# Changing a minibinder against a Bacteroides luti glyoxylase

The target is a glyoxylase of beta-lactamase superfamily II from Bacteroides luti, or possibly one domain of it.

Target sequence: MDLYYKMLKIDTIVNSIFNSNTYIISDTKSSDAWLVDCGDLEPILTGLEKRQLELKGIFITHTHFDHIYGLNKITKEYPETIIYTSEVGVDALSDSKLNLSKYHEMPFVYEGCNDVVCKEGDNIKLFSEVDMQVIETPGHNPSCLSFYIPIQNVIFTGDSLIPGIKTVTYFPKSNKTLAKESEVKIMHLCNQFTIVHPGHNESILLKYLKG

Starting binder sequence: MEHLEFLKEFFRKFRKRIRSISSKEEKKRMANALQEMFDEYPENPDDLSDEEIKFLIKFYRENYYFYRKFSKRNER

Structure prediction before any mutation:
Amino acid sequence: MDLYYKMLKIDTIVNSIFNSNTYIISDTKSSDAWLVDCGDLEPILTGLEKRQLELKGIFITHTHFDHIYGLNKITKEYPETIIYTSEVGVDALSDSKLNLSKYHEMPFVYEGCNDVVCKEGDNIKLFSEVDMQVIETPGHNPSCLSFYIPIQNVIFTGDSLIPGIKTVTYFPKSNKTLAKESEVKIMHLCNQFTIVHPGHNESILLKYLKG
Amino acid sequence: MEHLEFLKEFFRKFRKRIRSISSKEEKKRMANALQEMFDEYPENPDDLSDEEIKFLIKFYRENYYFYRKFSKRNER
């Protein structure tokens, strides 16, 4: 029944560093919550505490610092939280050169050990009828993953697809060919009613993408 | 380091041009053209110097803020 799976709630936090997005995923029937990416701590805590939610895990779309810089603080607040990242992402989380924070005002390295590797086709249960599917979408960065929730017809694309913007492939470890292939892969998975939740800018219903 | 000097001069000209443009539609076209430049540069991102990477991070920030601003205003 369509009404049930529409009870999934996705809240967007626009972060202070580069206006990156963090998403809080919750369900009206559960006290569990999940994040996609992790920027500013205080808006996350406010969103979770207002509804007395327990943070179960954090999905990392890629390891550029503007998407991960809250990880040390959030894992102190929720020490049981699991960090889901790519195989490449495990090393990059704690490497300020690979996450690019070396080249920014405040270098960042993840100091915890709660991270696990996700691979293409992995399926993580968020709620009793809701699964998150892992899609490998390299190109912008080798750590890039997209996260698809089929029952809700939504996809979190990080910087692998940002509506209205060409994928950025000018940083180290980027690959223009892979980025194009990943965009095609995402579009094959999607339909005109899919909602895209990007790493920057507004979420958009795919049928309104004109480019 | 000719790549860095080219990038700085390109960015300086870009900022100067943006300030002279009053049309929101022209600013949107400029933002898109700016991103298209990166179809060719850098030829190999793994050869970038630390100073080029620092500059590109500043450019990345300005590109997303600039585009987001005019994307929202595009509906007016």

All structures and shifts in binding described here are computed predictions, not measurements.

## Trial 1: D46E and I53K

With D46E and I53K, the binder is predicted to bind far worse than the starting design, which remains the parent, the design on which changes are made. In the parent, loop residue D46 hydrogen-bonds to the backbone of target K173, and I53 in helix 3 rests against target Y103 and P172. The variant cannot be placed reliably on the target. Burying a charged lysine between those rings is a plausible cause, although the longer glutamate may also contribute.

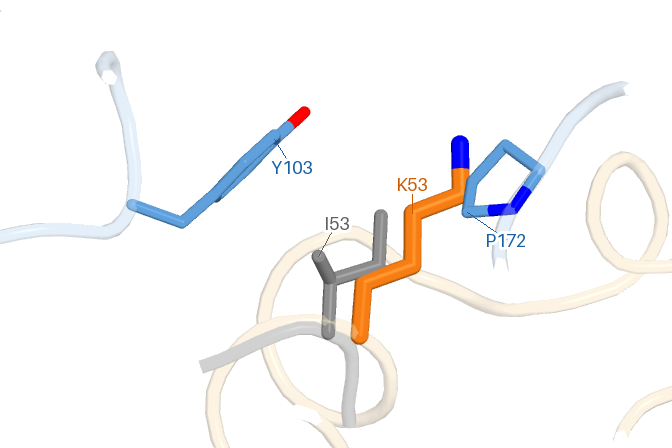
I53K, with the variant laid onto the parent's pose, shows the old side chain in gray, the new one in orange, and target Y103 and P172 in blue. The close-ups each come from a single predicted structure, whose polar contacts are dashed; only those that persist from model to model count as bonds in the text.

## Trial 2: Y60H and Y67L

Y60H and Y67L, both in helix 3, leave predicted binding about the same, and neither is kept. Binder Y60 lies among target F18, V168, Y170, F171 and H200 and hydrogen-bonds to D159 and H200. The smaller histidine retains target V168 and F171 and forms a hydrogen bond to Y170, which may offset its shorter reach. Leucine at 67 only grazes target I165, where the tyrosine makes fuller contact.

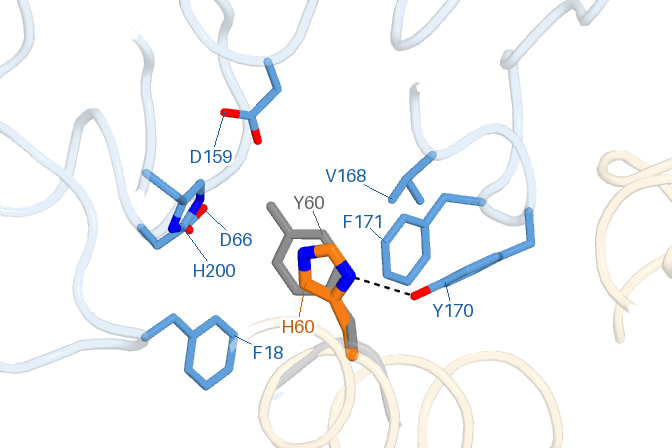
Y60H is shown among target F18, D159, V168, Y170, F171 and H200.

## Trial 3: E36S, P42K, Y64M and E75K

Combining E36S, P42K, Y64M and E75K gives what is expected to be a stronger binder, and it becomes the parent. In helix 2, S36 hydrogen-bonds to target K166, which the glutamate hardly touches. In helix 3, M64 keeps the tyrosine's contact with target I165 and H200 but not I162. Loop position 42 gives up target Y170 and just brushes K176, while position 75 has no lasting contact in either form.

Nearby, binder Q35 gains contact with target V168, and binder D39 trades its salt bridge with target K166 for hydrogen bonds to T169. Helix 2 may be better seated, but no single change can take the credit.

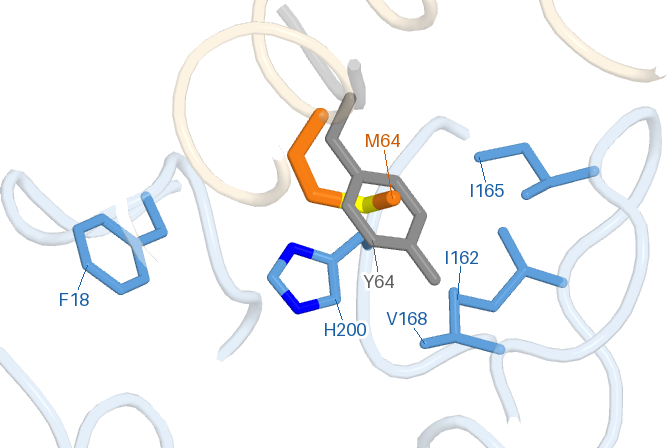
Y64M appears beside target I162, I165 and H200.

## Trial 4: K54R and R61S

The variant carrying K54R and R61S is predicted to bind about as well as the parent, which stays. Both positions are in helix 3. Arginine at 54 leans on target Y103 as lysine does, and serine at 61 still meets target F18. The first change preserves a long, positive side chain, while the second suggests that the F18 contact does not need arginine's length.

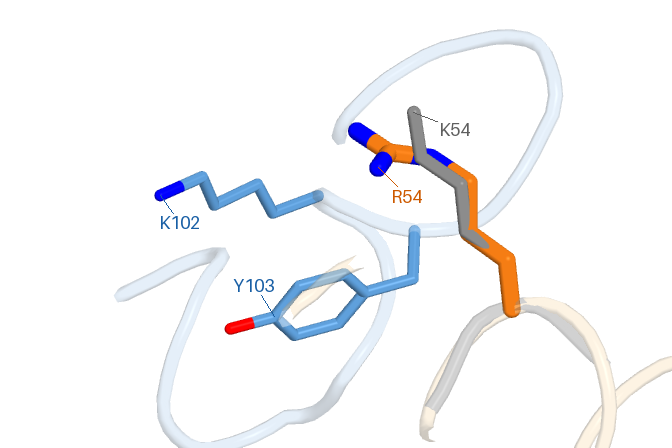
K54R is drawn with target K102 and Y103.

## Trial 5: Q35I and F38L

After Q35I and F38L in helix 2, the design is predicted to bind better, and both changes are carried forward. Binder Q35 hydrogen-bonds to the backbone of target K166 and touches K166, V168 and Y170. Isoleucine keeps only the packing against K166 and V168, while leucine at 38 takes over phenylalanine's contact with target Y170.

Aliphatic side chains may suit this patch, since even lysine offers a nonpolar stem. Binder D39 also regains its salt bridge with target K166 as binder S36 loses its hydrogen bond there, so the benefit could be partly indirect.

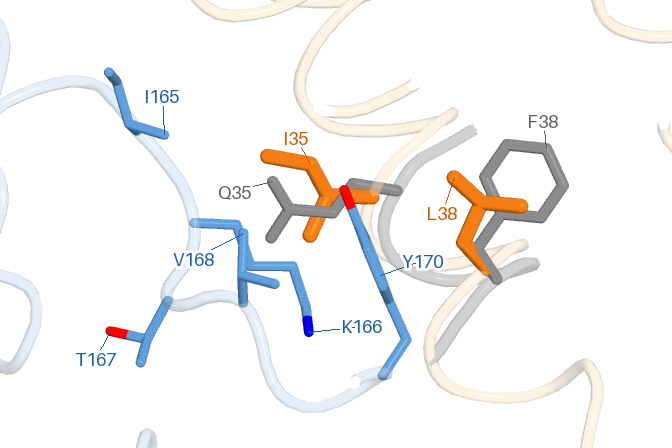
Q35I and F38L are shown with target I165, K166, T167, V168 and Y170.

## Trial 6: D50V and Y67V

D50V and Y67V yield a design expected to be a much weaker binder, so the parent is retained. Binder D50, early in helix 3, forms a salt bridge with target K102 and both touches and hydrogen-bonds to Y103. Valine can supply neither the charge nor the hydrogen bond, and at 67 it may be too short to replace tyrosine against target I165. These are inferences from the parent, because the variant has no dependable modelled complex.

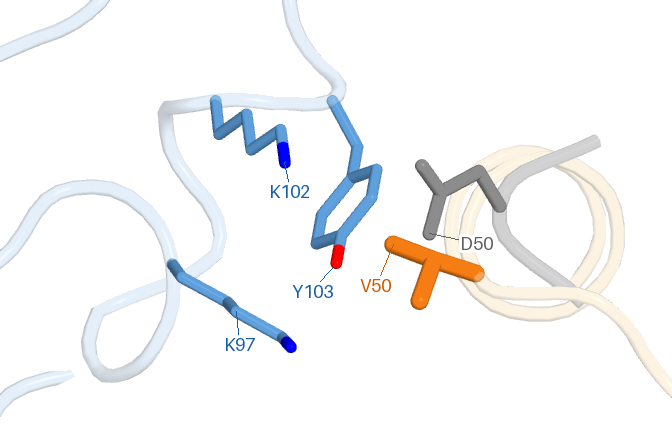
D50V, with the variant laid onto the parent's pose, appears near target K97, K102 and Y103.

## Trial 7: I35M and D50S

Pairing I35M with D50S produces a binder predicted to bind far worse, and both changes are dropped. The binder shifts on the target. M35 loses the isoleucine's hold on target K166 and V168, S50 makes no lasting contact with target K102 or Y103, and binder L48 leaves target P172. Serine is polar but short and uncharged, so the aspartate's carboxylate may be what matters, though the flexible methionine could share the blame.

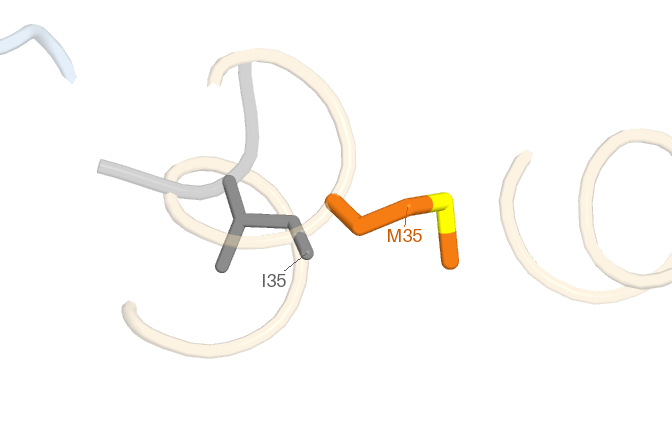
I35M is shown with the parent laid onto the new pose and no target residue near enough to draw.

## Trial 8: D39E and Y67L

With D39E and Y67L, the design is expected to be a stronger binder and becomes the parent. Glutamate at 39 keeps the aspartate's hydrogen bonds to target T169. It gives up the salt bridge to target K166 and the bond to the Y170 backbone, and lies against Y170 and K176 instead. L67 maintains contact with target I165.

Along helix 2, binder K28 now reaches target I165, binder I35 reaches target Y170, and binder S36 again hydrogen-bonds to target K166. Glutamate's extra methylene may let this helix settle more closely, but its effect is not separated from the leucine's.

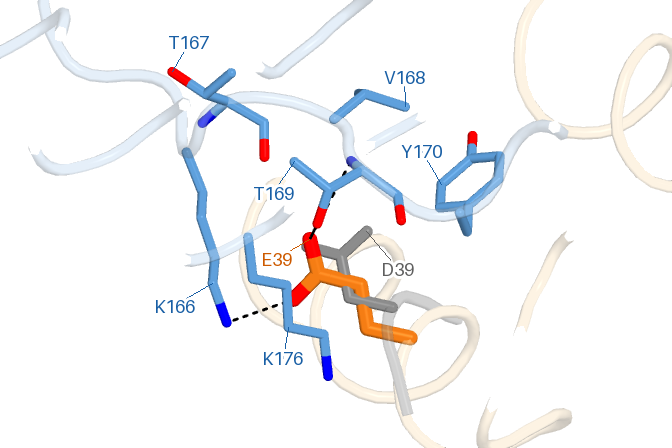
D39E is drawn with target K166, T169, Y170 and K176.

## Trial 9: P45N and Y65V

The binder is predicted to bind worse with P45N and Y65V, and the parent stands. Loop residue P45 nestles against target Y170 and F171, whereas asparagine finds no stable partner. In helix 3, Y65 hydrogen-bonds to the backbone of target S16 and F18 and touches F18 and N19; valine keeps only the packing on F18. Binder D46 and D50 also lose their hydrogen bonds to the target, perhaps because the rigid proline helps shape the loop leading into helix 3.

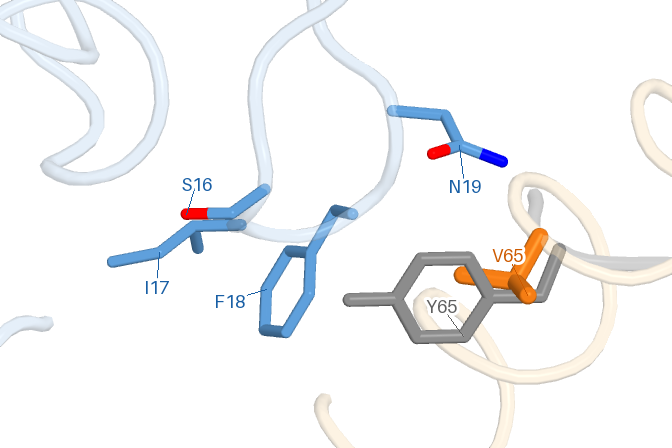
Y65V appears beside target S16, I17, F18 and N19.

## Trial 10: K24S, N32Q, P45D and K54R

Together, K24S, N32Q, P45D and K54R are expected to make a far weaker binder, and none is adopted. In helix 2, N32 hydrogen-bonds to the backbone of target G164 and K166, while the longer glutamine keeps G164 but loses K166. Aspartate at 45 merely skims target F171 through S174, putting a charge where proline meets aromatic rings.

Position 24 loses only a faint contact with target E202, and R54 still rests on target Y103. The changes at 32 and 45 therefore seem the likelier causes.

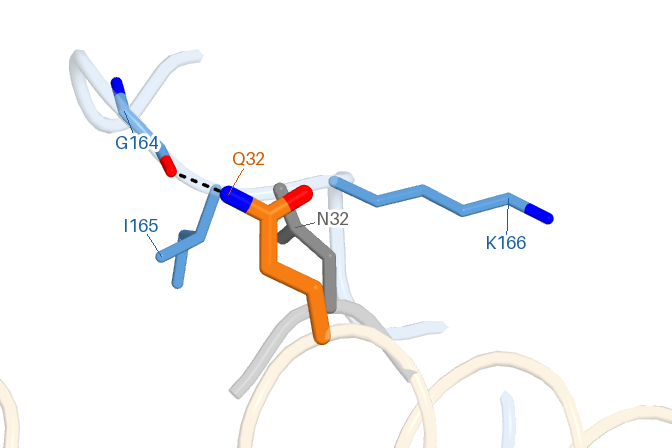
N32Q is shown with target G164, I165 and K166.

## Trial 11: Y60H and F66A

Predicted binding is essentially unchanged by Y60H and F66A, so the parent is kept. Histidine touches target F18 and F171 but loses V168, H200 and the tyrosine's hydrogen bonds. Binder position 66 has no consistent target contact before or after. Unlike in trial 2, histidine gains no replacement hydrogen bond, which suggests that a ring against target F171 may matter more than those bonds.

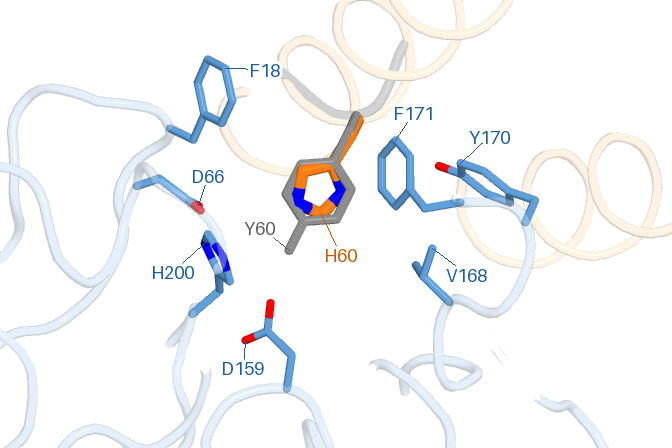
Y60H is drawn among target F18, D159, V168, F171 and H200.

## Trial 12: E39R and Y65N

A design with E39R and Y65N is expected to be neither a clearly stronger nor a clearly weaker binder, and it is not taken forward. Despite the reversed charge, R39 still hydrogen-bonds to target T169 and adds a bond to the T167 backbone, while leaving Y170 and K176. N65 replaces the tyrosine's contacts with a hydrogen bond to target N19, whose backbone also engages binder R68. The new polar contacts may balance those lost.

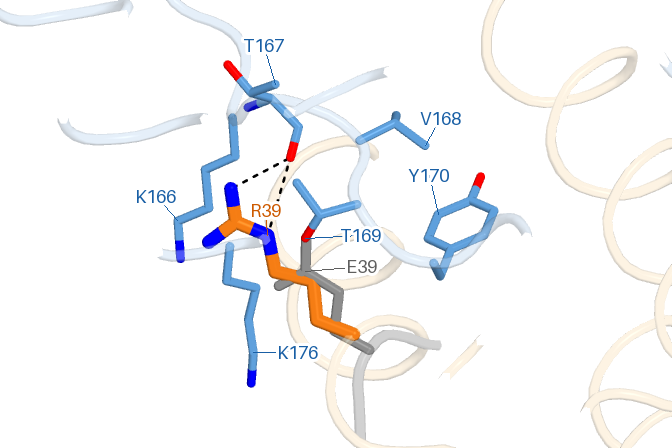
E39R appears with target T167, T169, Y170 and K176.

## Trial 13: L38Y and R68F

L38Y and R68F give a variant predicted to bind much worse, leaving the parent in place. Binder R68, in the loop after helix 3, lies against target V14 and N201 and hydrogen-bonds to the N201 backbone. Phenylalanine still touches N201 but cannot make that bond and loses V14. Y38 keeps contact with target Y170, although binder P45 loses its own contact with that ring. Either the missing arginine or crowding around Y170 could be responsible.

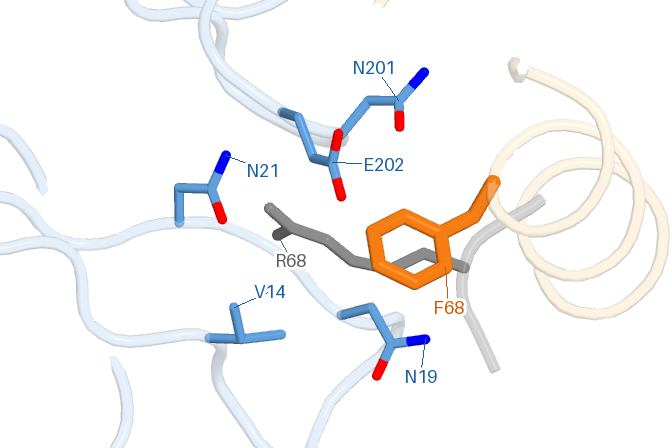
R68F is shown near target V14, N19, N21, N201 and E202.

## Trial 14: D50Y and R68Y

With D50Y and R68Y, a far weaker binder is expected, and the changes are discarded. No trustworthy bound arrangement emerges, so the new contacts are unknown. Tyrosine at 50 cannot reproduce the salt bridge to target K102, and at 68 its stiff ring may not follow arginine's path to target N201. The result echoes earlier trials at both positions without isolating either.

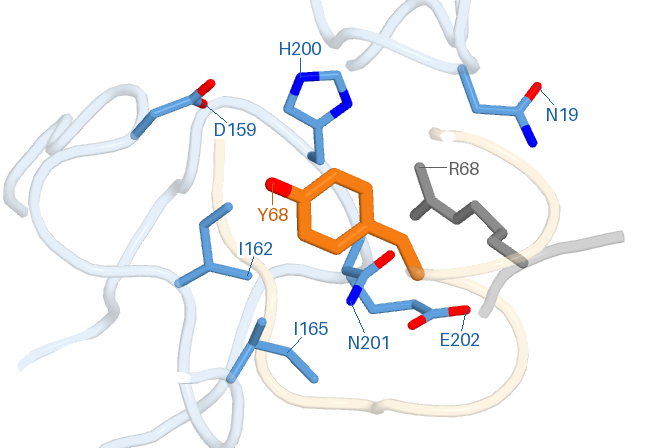
R68Y, with the variant laid onto the parent's pose, is drawn with target N19, H200, N201 and E202.

## Trial 15: K54E and Y60L

The K54E and Y60L variant is predicted to bind far worse and does not replace the parent. Its position on the target is too uncertain to read contacts from. Binder K54 lies against target Y103, and a glutamate there might repel binder D50, one helical turn away. Leucine at 60 removes the flat ring that both tyrosine and histidine present to target F171, which could also explain the loss.

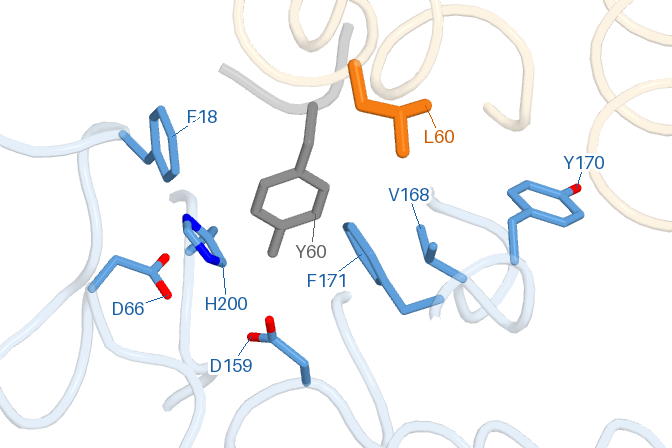
Y60L, with the variant laid onto the parent's pose, appears among target F18, D159, V168, F171 and H200.

## The resulting design

The best design is the one from trial 8, which is predicted to bind far better than the start. It carries Q35I, E36S, F38L, D39E, P42K, Y64M, Y67L and E75K.

Final binder sequence: MEHLEFLKEFFRKFRKRIRSISSKEEKKRMANALISMLEEYKENPDDLSDEEIKFLIKFYRENMYFLRKFSKRNKR

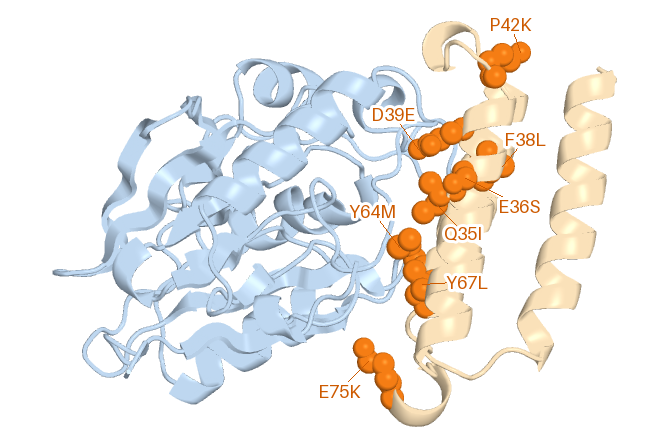
The whole final complex has the target in pale blue and the binder in pale orange, with side chains that differ from the start as orange spheres.

## What this target wants from a binder

Every trial combines changes, so preferences at single positions are inferred. On binder helix 3, the predictions favor aspartate at 50 facing target K102 and Y103, and an aromatic ring at 60 against target F171. Between them, nonpolar I53, L56 and I57 cover the target's aromatic surface, although the last two are never varied. In the flanking binder loops, the favored design has proline at 45 against target Y170 and F171, and arginine at 68 reaching target N201.

On binder helix 2, the predictions favor aliphatic side chains at 35 and 38 against target V168 and Y170. Around them sit hydrogen-bonding residues for the target stretch from G164 to T169: asparagine at 32, serine at 36 and glutamate at 39, where a negative charge appears dispensable.

The predictions argue against replacing binder D50 or P45, putting a charge at 53, or placing an aromatic residue at 68. They also disfavor combining an acidic residue at 54 with the loss of the ring at 60.